Substitutions in a nanobody designed against a Planctomycetota protein

The target is a carboxypeptidase regulatory-like domain-containing protein from Planctomycetota: MWPVVLCGLLLAAMSGCGQAPAGDAPDGKLVSVKGQALFLDKPIPKATVTFHPLAVADNKAKTPFAVVKEDGTFLLTTYRPEDGAPAGEYSVTVSWFKPAKGTSADDGIGEELLPAKYQRPESSGLKVTVKADSSEAVVLKLTR

The starting nanobody, numbered sequentially along its chain, is: EVQLVESGGGLVQAGGSLRLSCVASGITISRQVLAWYRQPPGNERDWVATIHLDITNYADSVKGRFTVSRDNAKNTLYLQMNSLEPEDTATYYCWDPEYSIWGQGTLVTVSS

Computed backbone of the complex, before any changes:
């Protein structure tokens, strides 16, 4: 009786445990990306973070994204929930939109709470490298 | 309470089309990250498509055939499925990662 062999094999593949099979992950290896987003040293919950690849020559590149949690942390999604991002260089944009009071957010009427520079890859000043063998936590400290 | 309700599933012949709907309540979808997933019979859920603002991503198996979109006025996410194949047979779910919620699902059966 040796169930230990199955545990050893699962340890090597446990990054995909409980998620879609590799057959529906069309890109190469993804790296888990954890981060924190702050504006003036405070968490920005419900903000959206988007990683724009710098070395993209066509429209096939993916743009990993995340929604910032209540504690200011986020986990990137490329295909499946929180599956990470391809290794590479990224320009990061952040949007923290507050819908206008008394309107449906469907209308798109409201206020962007962050400086405009953070919504465009060319002006955000936020650059992140995702390393192929592991990724350190990403800290996005936004200012005026 | 936040809820997502899918509809529009059914039986269709290979090569056919369907449009799925996901109606949201308790949240406004215009700026949410939303995704479609599908669960083939006896298998795990697989990612299909994601939409956030103007950014859309598709699984390679559906790219060029499926289109995700939303109608902000109706607070509804859509999945237009064209050129359906038997391998597209699954229960389709919409998902919001912020709230970690799934809809109840809508069954799509593609007959050969």
């Amino acid at each position: 009786m040796w169930p230990v062999v199955l545990c050893g094999l699962l340890l090597a593949a446990m990054s995909g445990c409980g998620q879609a099979p590799a057959g529906d992950a069309p890109d190469g290896k993804l790296v888990s990306v954890k981060g924190q987003a702050l504006f003036l040293d405070k968490p920005i919950p419900k903000a959206t973070v988007t990683f724009h690849p710098l070395a993209v020559a066509d429209n096939k590149a993916k743009t990993p994204f995340a929604v910032v949690k209540e504690d200011g942390t986020f986990l990137l999604t490329t295909y499946r929930p929180e599956d990470g991002a391809p290794a590479g260089e990224y320009s990061v944009t952040v949007s923290w939109f507050k819908p206008a009071k008394g309107t449906s957010a469907d209308d798109g009427i409201g206020e962007e709470l962050l400086p405009a520079k953070y919504q465009r890859p060319e002006s955000s000043g936020l650059k992140v490298t995702v390393k192929a063998d592991s990724s350190e936590a990403v800290v996005l400290k936004l200012t005026r | 309470e936040v809820q997502l309700v899918e509809s529009g599933g059914g039986l269709v012949q290979a090569g056919g089309s369907l449009r799925l709907s996901c109606v949201a309540s308790g949240i406004t979808i215009s700026r949410q990250v939303l995704a479609w997933y599908r669960q083939p019979p006896g298998n795990e859920r697989d990612w299909v498509a994601t939409i956030h603002l103007d950014i859309t991503n598709y699984a390679d198996s559906v790219k060029g055939r499926f289109t995700v979109s939303r109608d902000n006025a109706k607070n509804t996410l859509y999945l237009q499925m064209n050129s359906l194949e038997p391998e597209d047979t699954a229960t389709y779910y919409c998902w919001d990662p912020e709230y970690s919620i799934w809809g109840q699902g809508t069954l799509v059966t593609v007959s050969s």

All structures and binding effects described here are computed, and none has been measured.

What does Glu98→Thr do in the binder's CDR3, where the glutamate lies against target Lys46 and Val67? It is predicted to be very helpful, and this variant becomes the baseline. Thr98 keeps the Lys46 contact as the pose shifts. Binder Asn57 reaches target Lys62, while Thr98 and binder Val33 lose touch with Val67. The glutamate formed no salt bridge with Lys46, so a compact, neutral side chain may fit this strand at less cost than a charge.

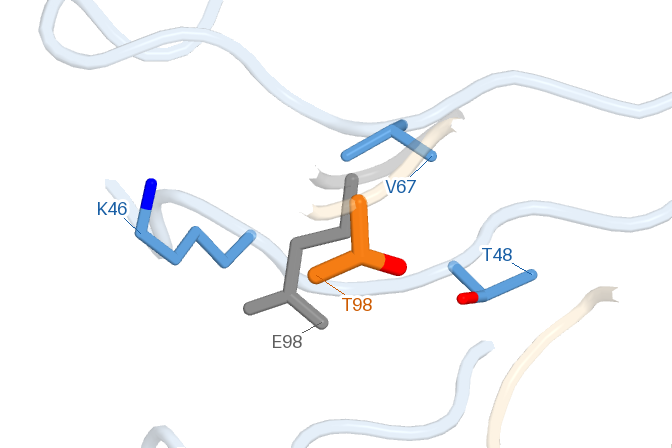
Glu98→Thr near target Lys46, Thr48 and Val67, with the old binder laid onto the new pose, the old side chain gray, the new one orange and target residues blue. Throughout, dashed lines are the polar contacts of just the one model drawn; the discussion ignores those that don't recur across predictions.

In CDR1, Val33 now touches target Thr48 and Phe65. How does Val33→Pro fare? The prediction is that it is helpful, and it joins the baseline. Pro33 keeps both contacts and adds Val67. In the adjusted pose, binder Thr28 hydrogen-bonds to the backbone of target Gly102, and binder His52 moves from Thr48 to Phe65. The proline ring probably suits this largely nonpolar patch and may also stiffen the loop.

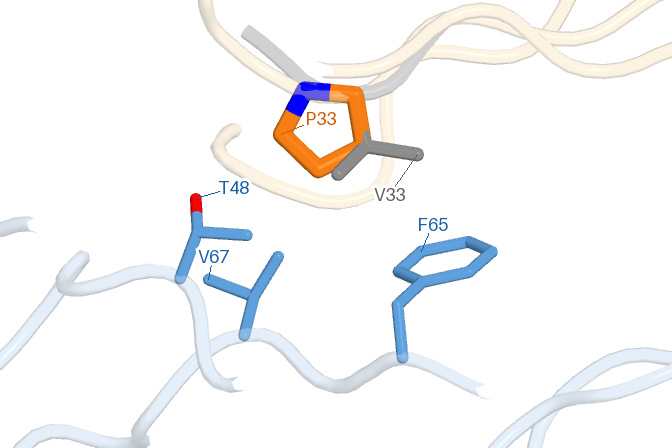
Val33→Pro with target Thr48, Phe65 and Val67, the old binder laid onto the new pose.

What follows from pairing Ile55→His in CDR2 with Tyr99→Leu in CDR3, given that Ile55 rests on target Thr63 and Tyr99 on target Lys46? The pair is predicted to be very harmful, and the baseline stands. The variant cannot be placed reliably on the target, so there are no new contacts to read. Either a polar ring at 55 or the loss of the aromatic ring at 99 could be responsible.

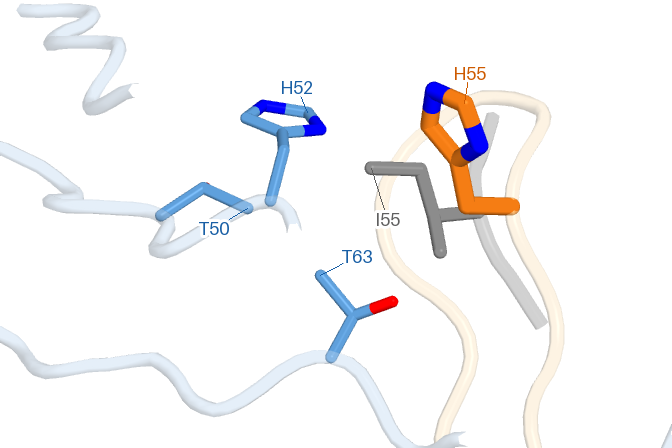
Ile55→His near target Thr50, His52 and Thr63, the variant laid onto the baseline pose.

Binder Thr28 touches target Ala100 and bonds to the Gly102 backbone, while binder Arg31 lies on target Phe97. What is the effect of Thr28→Ser with Arg31→His in CDR1? They are predicted to be harmless but bring no gain, so neither is kept. Ser28 has no lasting contact, and His31 stays on Phe97. The threonine's contacts appear dispensable, and a histidine ring seems an adequate partner for the phenylalanine.

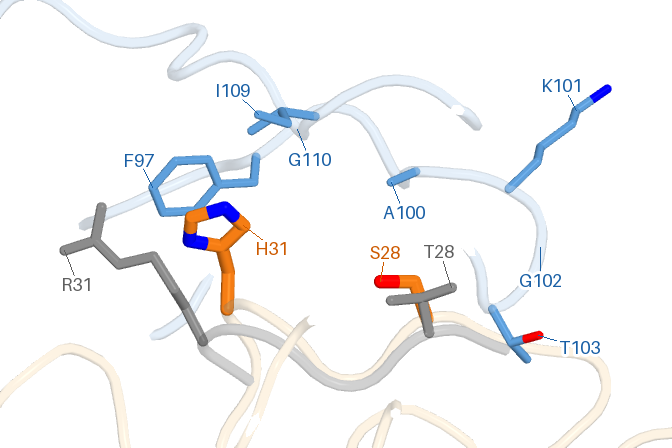
Thr28→Ser and Arg31→His beside target Phe97, Ala100 and Gly102.

How does the binder respond to Asn57→Ser with Tyr99→Arg? Asn57, in CDR2, touches target Lys62 and Thr63 and hydrogen-bonds to the Thr63 backbone, and Tyr99 meets Lys46. This combination is predicted to be harmful and is dropped. Ser57 only grazes Thr63, Arg99 finds no steady partner, and Pro33 loses target Thr48. Serine may be too short for the backbone bond, and arginine may be repelled by Lys46, but the two effects cannot be separated.

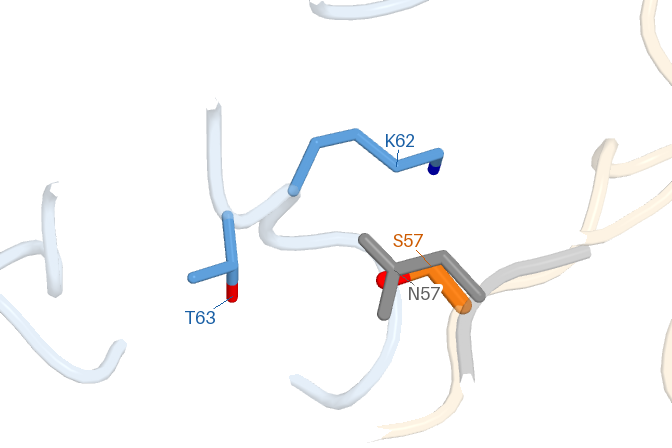
Asn57→Ser beside target Lys62 and Thr63.

Suppose Asn57→Ser comes with Thr28→Gly instead, altering the residues that bond to the backbones of target Thr63 and Gly102. What then? The prediction is very harmful, leaving the baseline in place. Neither new residue holds a contact, and the pose moves. Pro33 leaves target Val67, binder Tyr37 loses its bond to the target Tyr79 backbone, and binder Glu44 loses a salt bridge to target Arg80. Ser57 is a suspect in both setbacks, though glycine may also loosen CDR1.

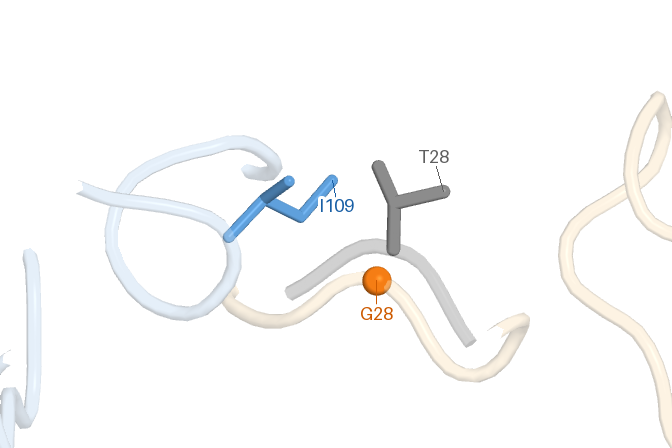
Thr28→Gly near target Ile109, the old binder laid onto the new pose.

In the baseline, Pro33 covers target Thr48, Phe65 and Val67, and Thr98 touches Lys46 and Val67. What do Pro33→Trp and Thr98→Ile do together? They are predicted to be very harmful, and both are discarded. Trp33 gains a hydrogen bond to target Thr50 but loses Val67, while Ile98 keeps only Val67. The pose shifts, binder Thr50 and His52 come off Phe65, and Thr28 loses its Gly102 bond. The added bulk plausibly pushes neighboring residues away from the target.

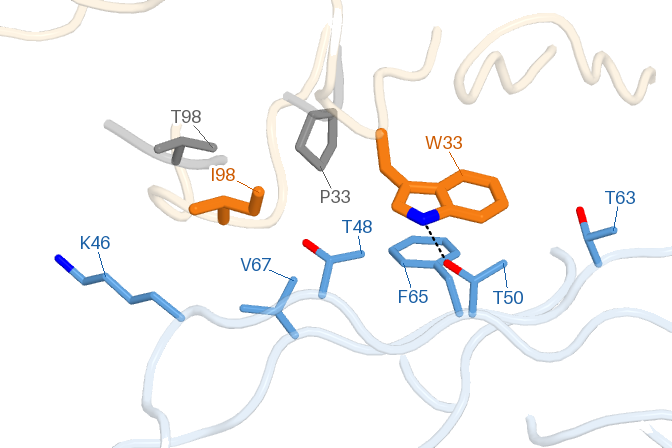
Pro33→Trp and Thr98→Ile with target Lys46, Thr48, Thr50, Phe65 and Val67.

What about Pro33→Thr alone, at the same spot over target Thr48, Phe65 and Val67? This too is predicted to be very harmful, so proline stays. Thr33 retains only Phe65, and a backbone hydrogen bond between binder Ser61 and target Asp24 disappears. Threonine is close to proline in size, which suggests that the position needs nonpolar character or ring shape as well as a small side chain.

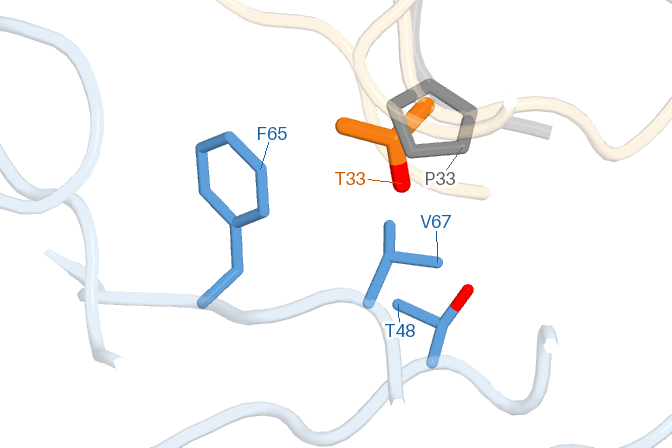
Pro33→Thr with target Thr48, Phe65 and Val67.

Binder Ala59, in CDR2, sits against target Asp24. What comes of Ala59→His? The substitution is predicted to be harmful and is not kept. His59 hardly reaches Asp24, and the shifted pose loses two backbone hydrogen bonds, from binder Tyr58 to target Lys62 and from binder Ser61 to Asp24. The larger ring probably disturbs the close approach of this stretch.

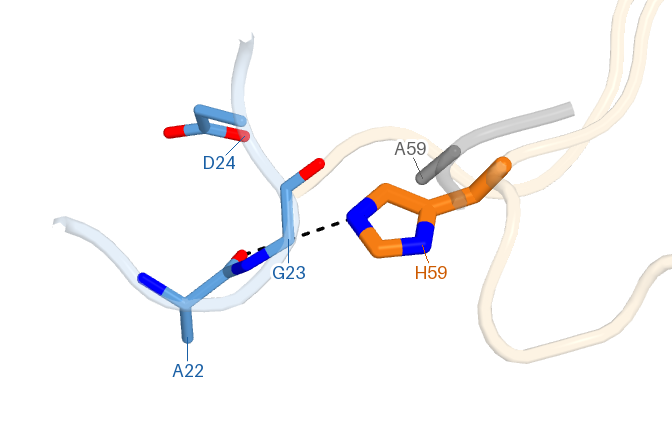
Ala59→His near target Ala22, Gly23 and Asp24.

How does Arg31→Lys fare alongside Thr98→Ile, when Arg31 touches target Phe97 and Thr98 touches Lys46 and Val67? The predicted effect is very harmful, and the baseline holds. Both new residues keep those partners, so their own contacts do not explain the drop. The pose moves, however: Pro33 loses Val67, binder Thr50 loses Phe65, and Thr28 switches its bond from target Gly102 to Gly108. Ile98 has now accompanied two large losses, though it has not been tried alone.

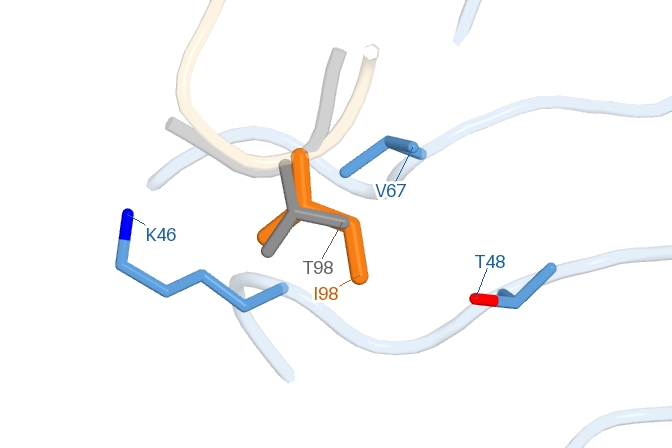
Thr98→Ile with target Lys46, Thr48 and Val67.

What happens with Ala59→Pro and Trp95→Arg, which replace the binder's contact with target Asp24 and a CDR3 contact with target Pro81? Together they are predicted to be very harmful and are set aside. No dependable binding arrangement emerges. Proline could distort the backbone at 59, and arginine puts a charge where a broad aromatic ring met a nonpolar surface. Either might be enough.

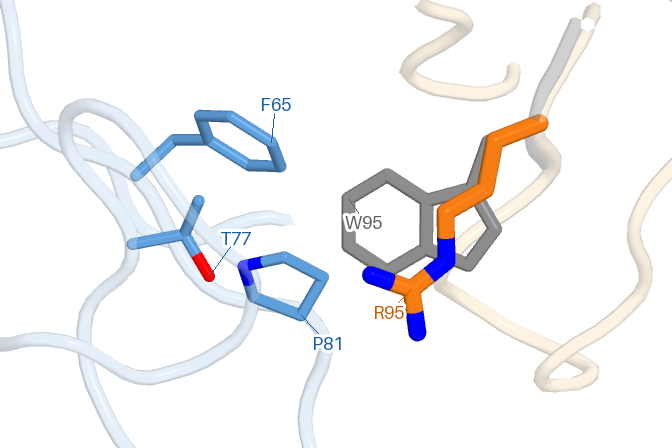
Trp95→Arg near target Phe65, Thr77 and Pro81, the variant laid onto the baseline pose.

Binder His52, in CDR2, touches target Thr50 and Phe65, and binder Pro97, in CDR3, touches Phe65 and Val67. What do His52→Asn and Pro97→Ala produce? The pair is predicted to be helpful, and both enter the baseline. Asn52 hydrogen-bonds to target Thr50, and Ala97 keeps Phe65. The gain comes despite losing the Thr28 bond to Gly102, the Tyr58 bond to Lys62 and the Glu44 salt bridge to Arg80. The new hydrogen bond or reduced crowding around Phe65 may outweigh these, but neither substitution can take sole credit.

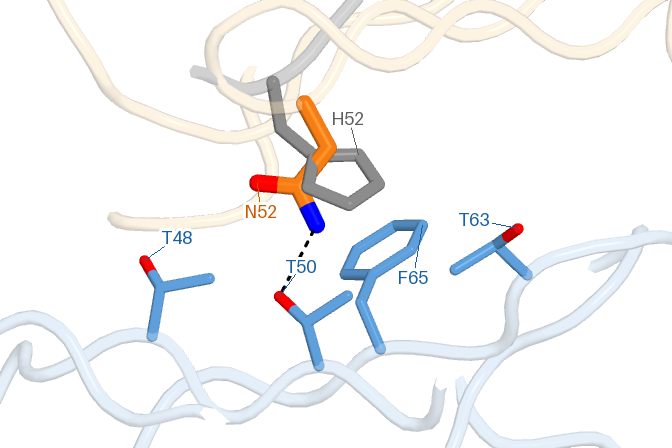
His52→Asn with target Thr48, Thr50, Thr63 and Phe65.

With the binder's Ala97 touching only target Phe65, what does Ala97→Trp do? It is predicted to be harmful, so alanine remains. Trp97 reaches target Phe65, Thr77 and Pro81, and the pose shifts. Binder Asn52 gains Phe65 and Tyr99 gains target Pro99, but binder Trp47 and Asn57 leave Lys62, and Tyr37 loses its Tyr79 bond. The large ring seems to win local contacts at the expense of the overall fit.

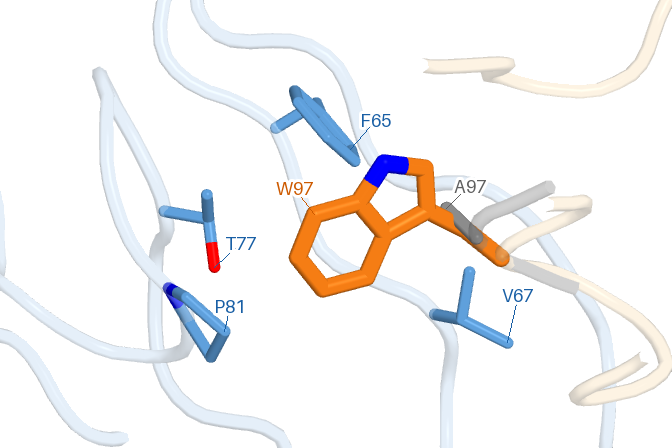
Ala97→Trp with target Phe65, Val67, Thr77 and Pro81.

How do Thr28→Ser and Arg31→His behave on this baseline, where Thr28 touches target Pro99 and Arg31 still meets Phe97? Once more they are predicted to be harmless, with no advantage, and are left out. Ser28 brushes target Ala100 and Gly108, while His31 keeps Phe97 and bonds to the Gly110 backbone. This edge of the interface appears to accept several arrangements.

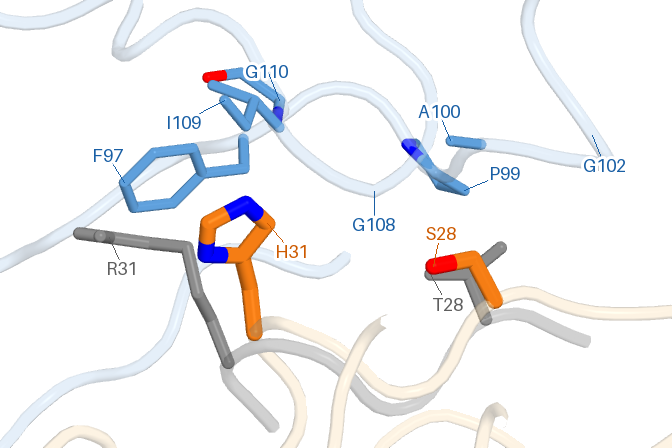
Arg31→His and Thr28→Ser near target Phe97, Pro99, Ala100, Gly108 and Gly110.

What if CDR1 takes Arg31→Ile, opposite target Phe97, and Pro33→Glu, over Thr48, Phe65 and Val67? The variant is predicted to be very harmful and is not carried forward. Its position on the target is too uncertain to yield contacts. A carboxylate on the nonpolar patch is a likely cause, consistent with the Thr33 result, though Ile31 may contribute.

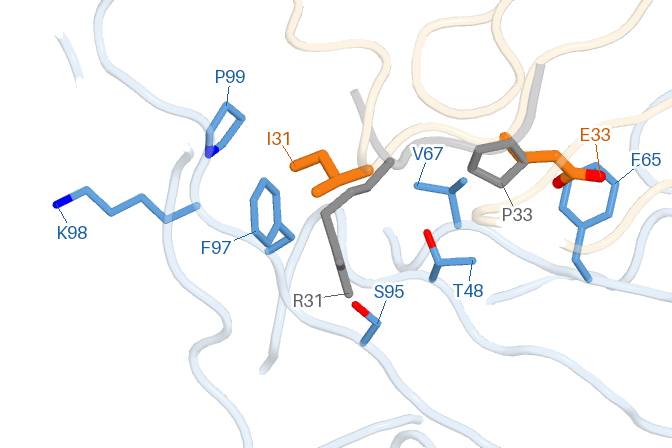
Pro33→Glu and Arg31→Ile near target Thr48, Phe65, Val67 and Phe97, the variant laid onto the baseline pose.

Binder Asn52 bonds to target Thr50, and binder Trp95 now spans target Phe65 and Pro81. What is the result of Asn52→Ser with Trp95→Phe? These are predicted to be very harmful, and the baseline is unchanged. Ser52 only skims target Thr48 and Thr50, and Phe95 has no consistent contact. Trp47 leaves Lys62, although Asn57 gains contact with Thr63 and Tyr58 regains its Lys62 bond. Each replacement keeps some of the old chemistry but probably lacks the reach.

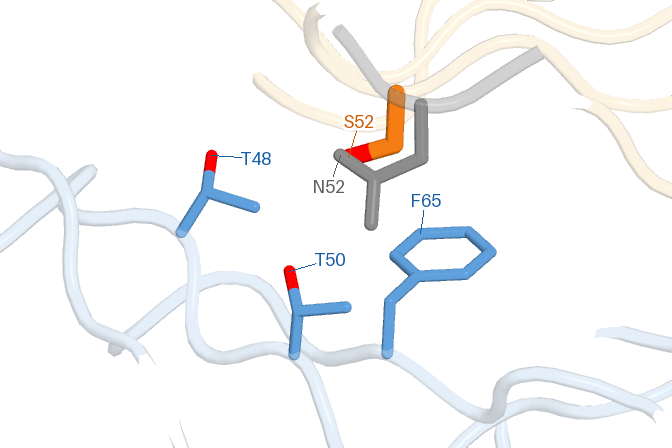
Asn52→Ser with target Thr48, Thr50 and Phe65.

How does Asn57→Asp affect a binder position that touches target Lys62 and bonds to the Thr63 backbone? It is predicted to be harmless, without improving on asparagine, which stays. Asp57 preserves both interactions. Elsewhere, binder Arg45 gains a backbone hydrogen bond with target Arg80, and Ala97 loses Phe65. Aspartate matches asparagine in length, so reach and hydrogen bonding probably matter more here than charge.

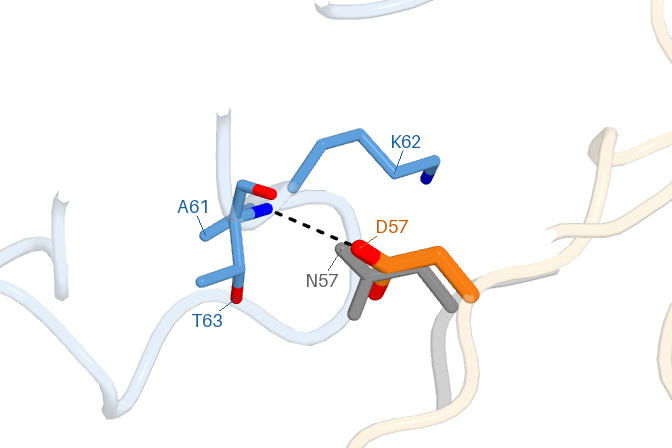
Asn57→Asp beside target Ala61, Lys62 and Thr63.

And what of Ile55→Leu, at the binder residue resting on target Thr63? The prediction is again harmless, and with nothing gained, isoleucine is retained. Leu55 makes the same contact, suggesting that a nonpolar side chain of this size works with either branching pattern.

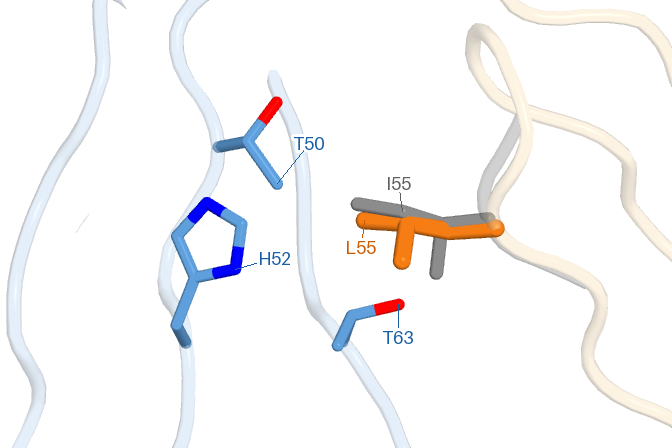
Ile55→Leu near target Thr50, His52 and Thr63.

The best design carries Val33→Pro, His52→Asn, Pro97→Ala and Glu98→Thr. It is predicted to be a large improvement on the start, with a confidently modelled interface, and its sequence is: EVQLVESGGGLVQAGGSLRLSCVASGITISRQPLAWYRQPPGNERDWVATINLDITNYADSVKGRFTVSRDNAKNTLYLQMNSLEPEDTATYYCWDATYSIWGQGTLVTVSS

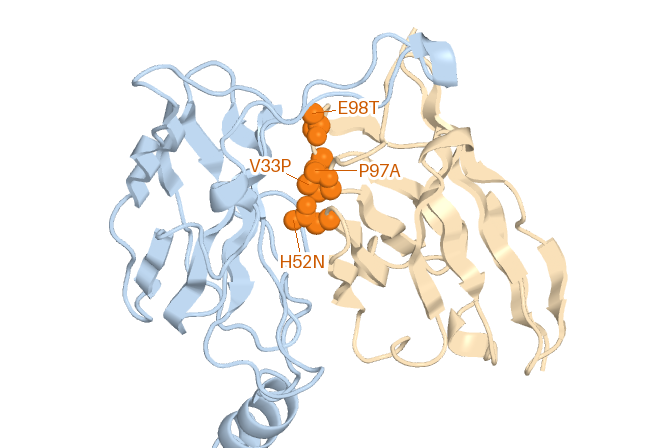
The final complex, with the target pale blue, the binder pale orange and the side chains that differ from the start as orange spheres.

The predictions favor a binder that fits closely around target Phe65 and the neighboring Thr48 and Val67. At binder position 33 they favor proline, and at 97 alanine over tryptophan. They favor compact, neutral threonine at 98, against target Lys46 and Val67, and asparagine at 52, bonding to target Thr50. Tryptophan at 95, spanning Phe65 and Pro81, and tyrosine at 99, against Lys46, look worth keeping, although they were only replaced in pairs with other residues.

Along target Lys62 and Thr63, the predictions favor asparagine or aspartate at binder position 57 and isoleucine or leucine at 55, with alanine left at 59. Binder Tyr37, Trp47, Thr50, Asp60 and Lys63 also contribute contacts but were never varied. Positions 28 and 31 are more forgiving, accepting serine and histidine together. The predictions argue against extra bulk at 33, 59, 97 and 98, polar or charged side chains at 33, and shorter side chains at 52, 57 and 95, with the evidence firmest where a substitution was tried alone.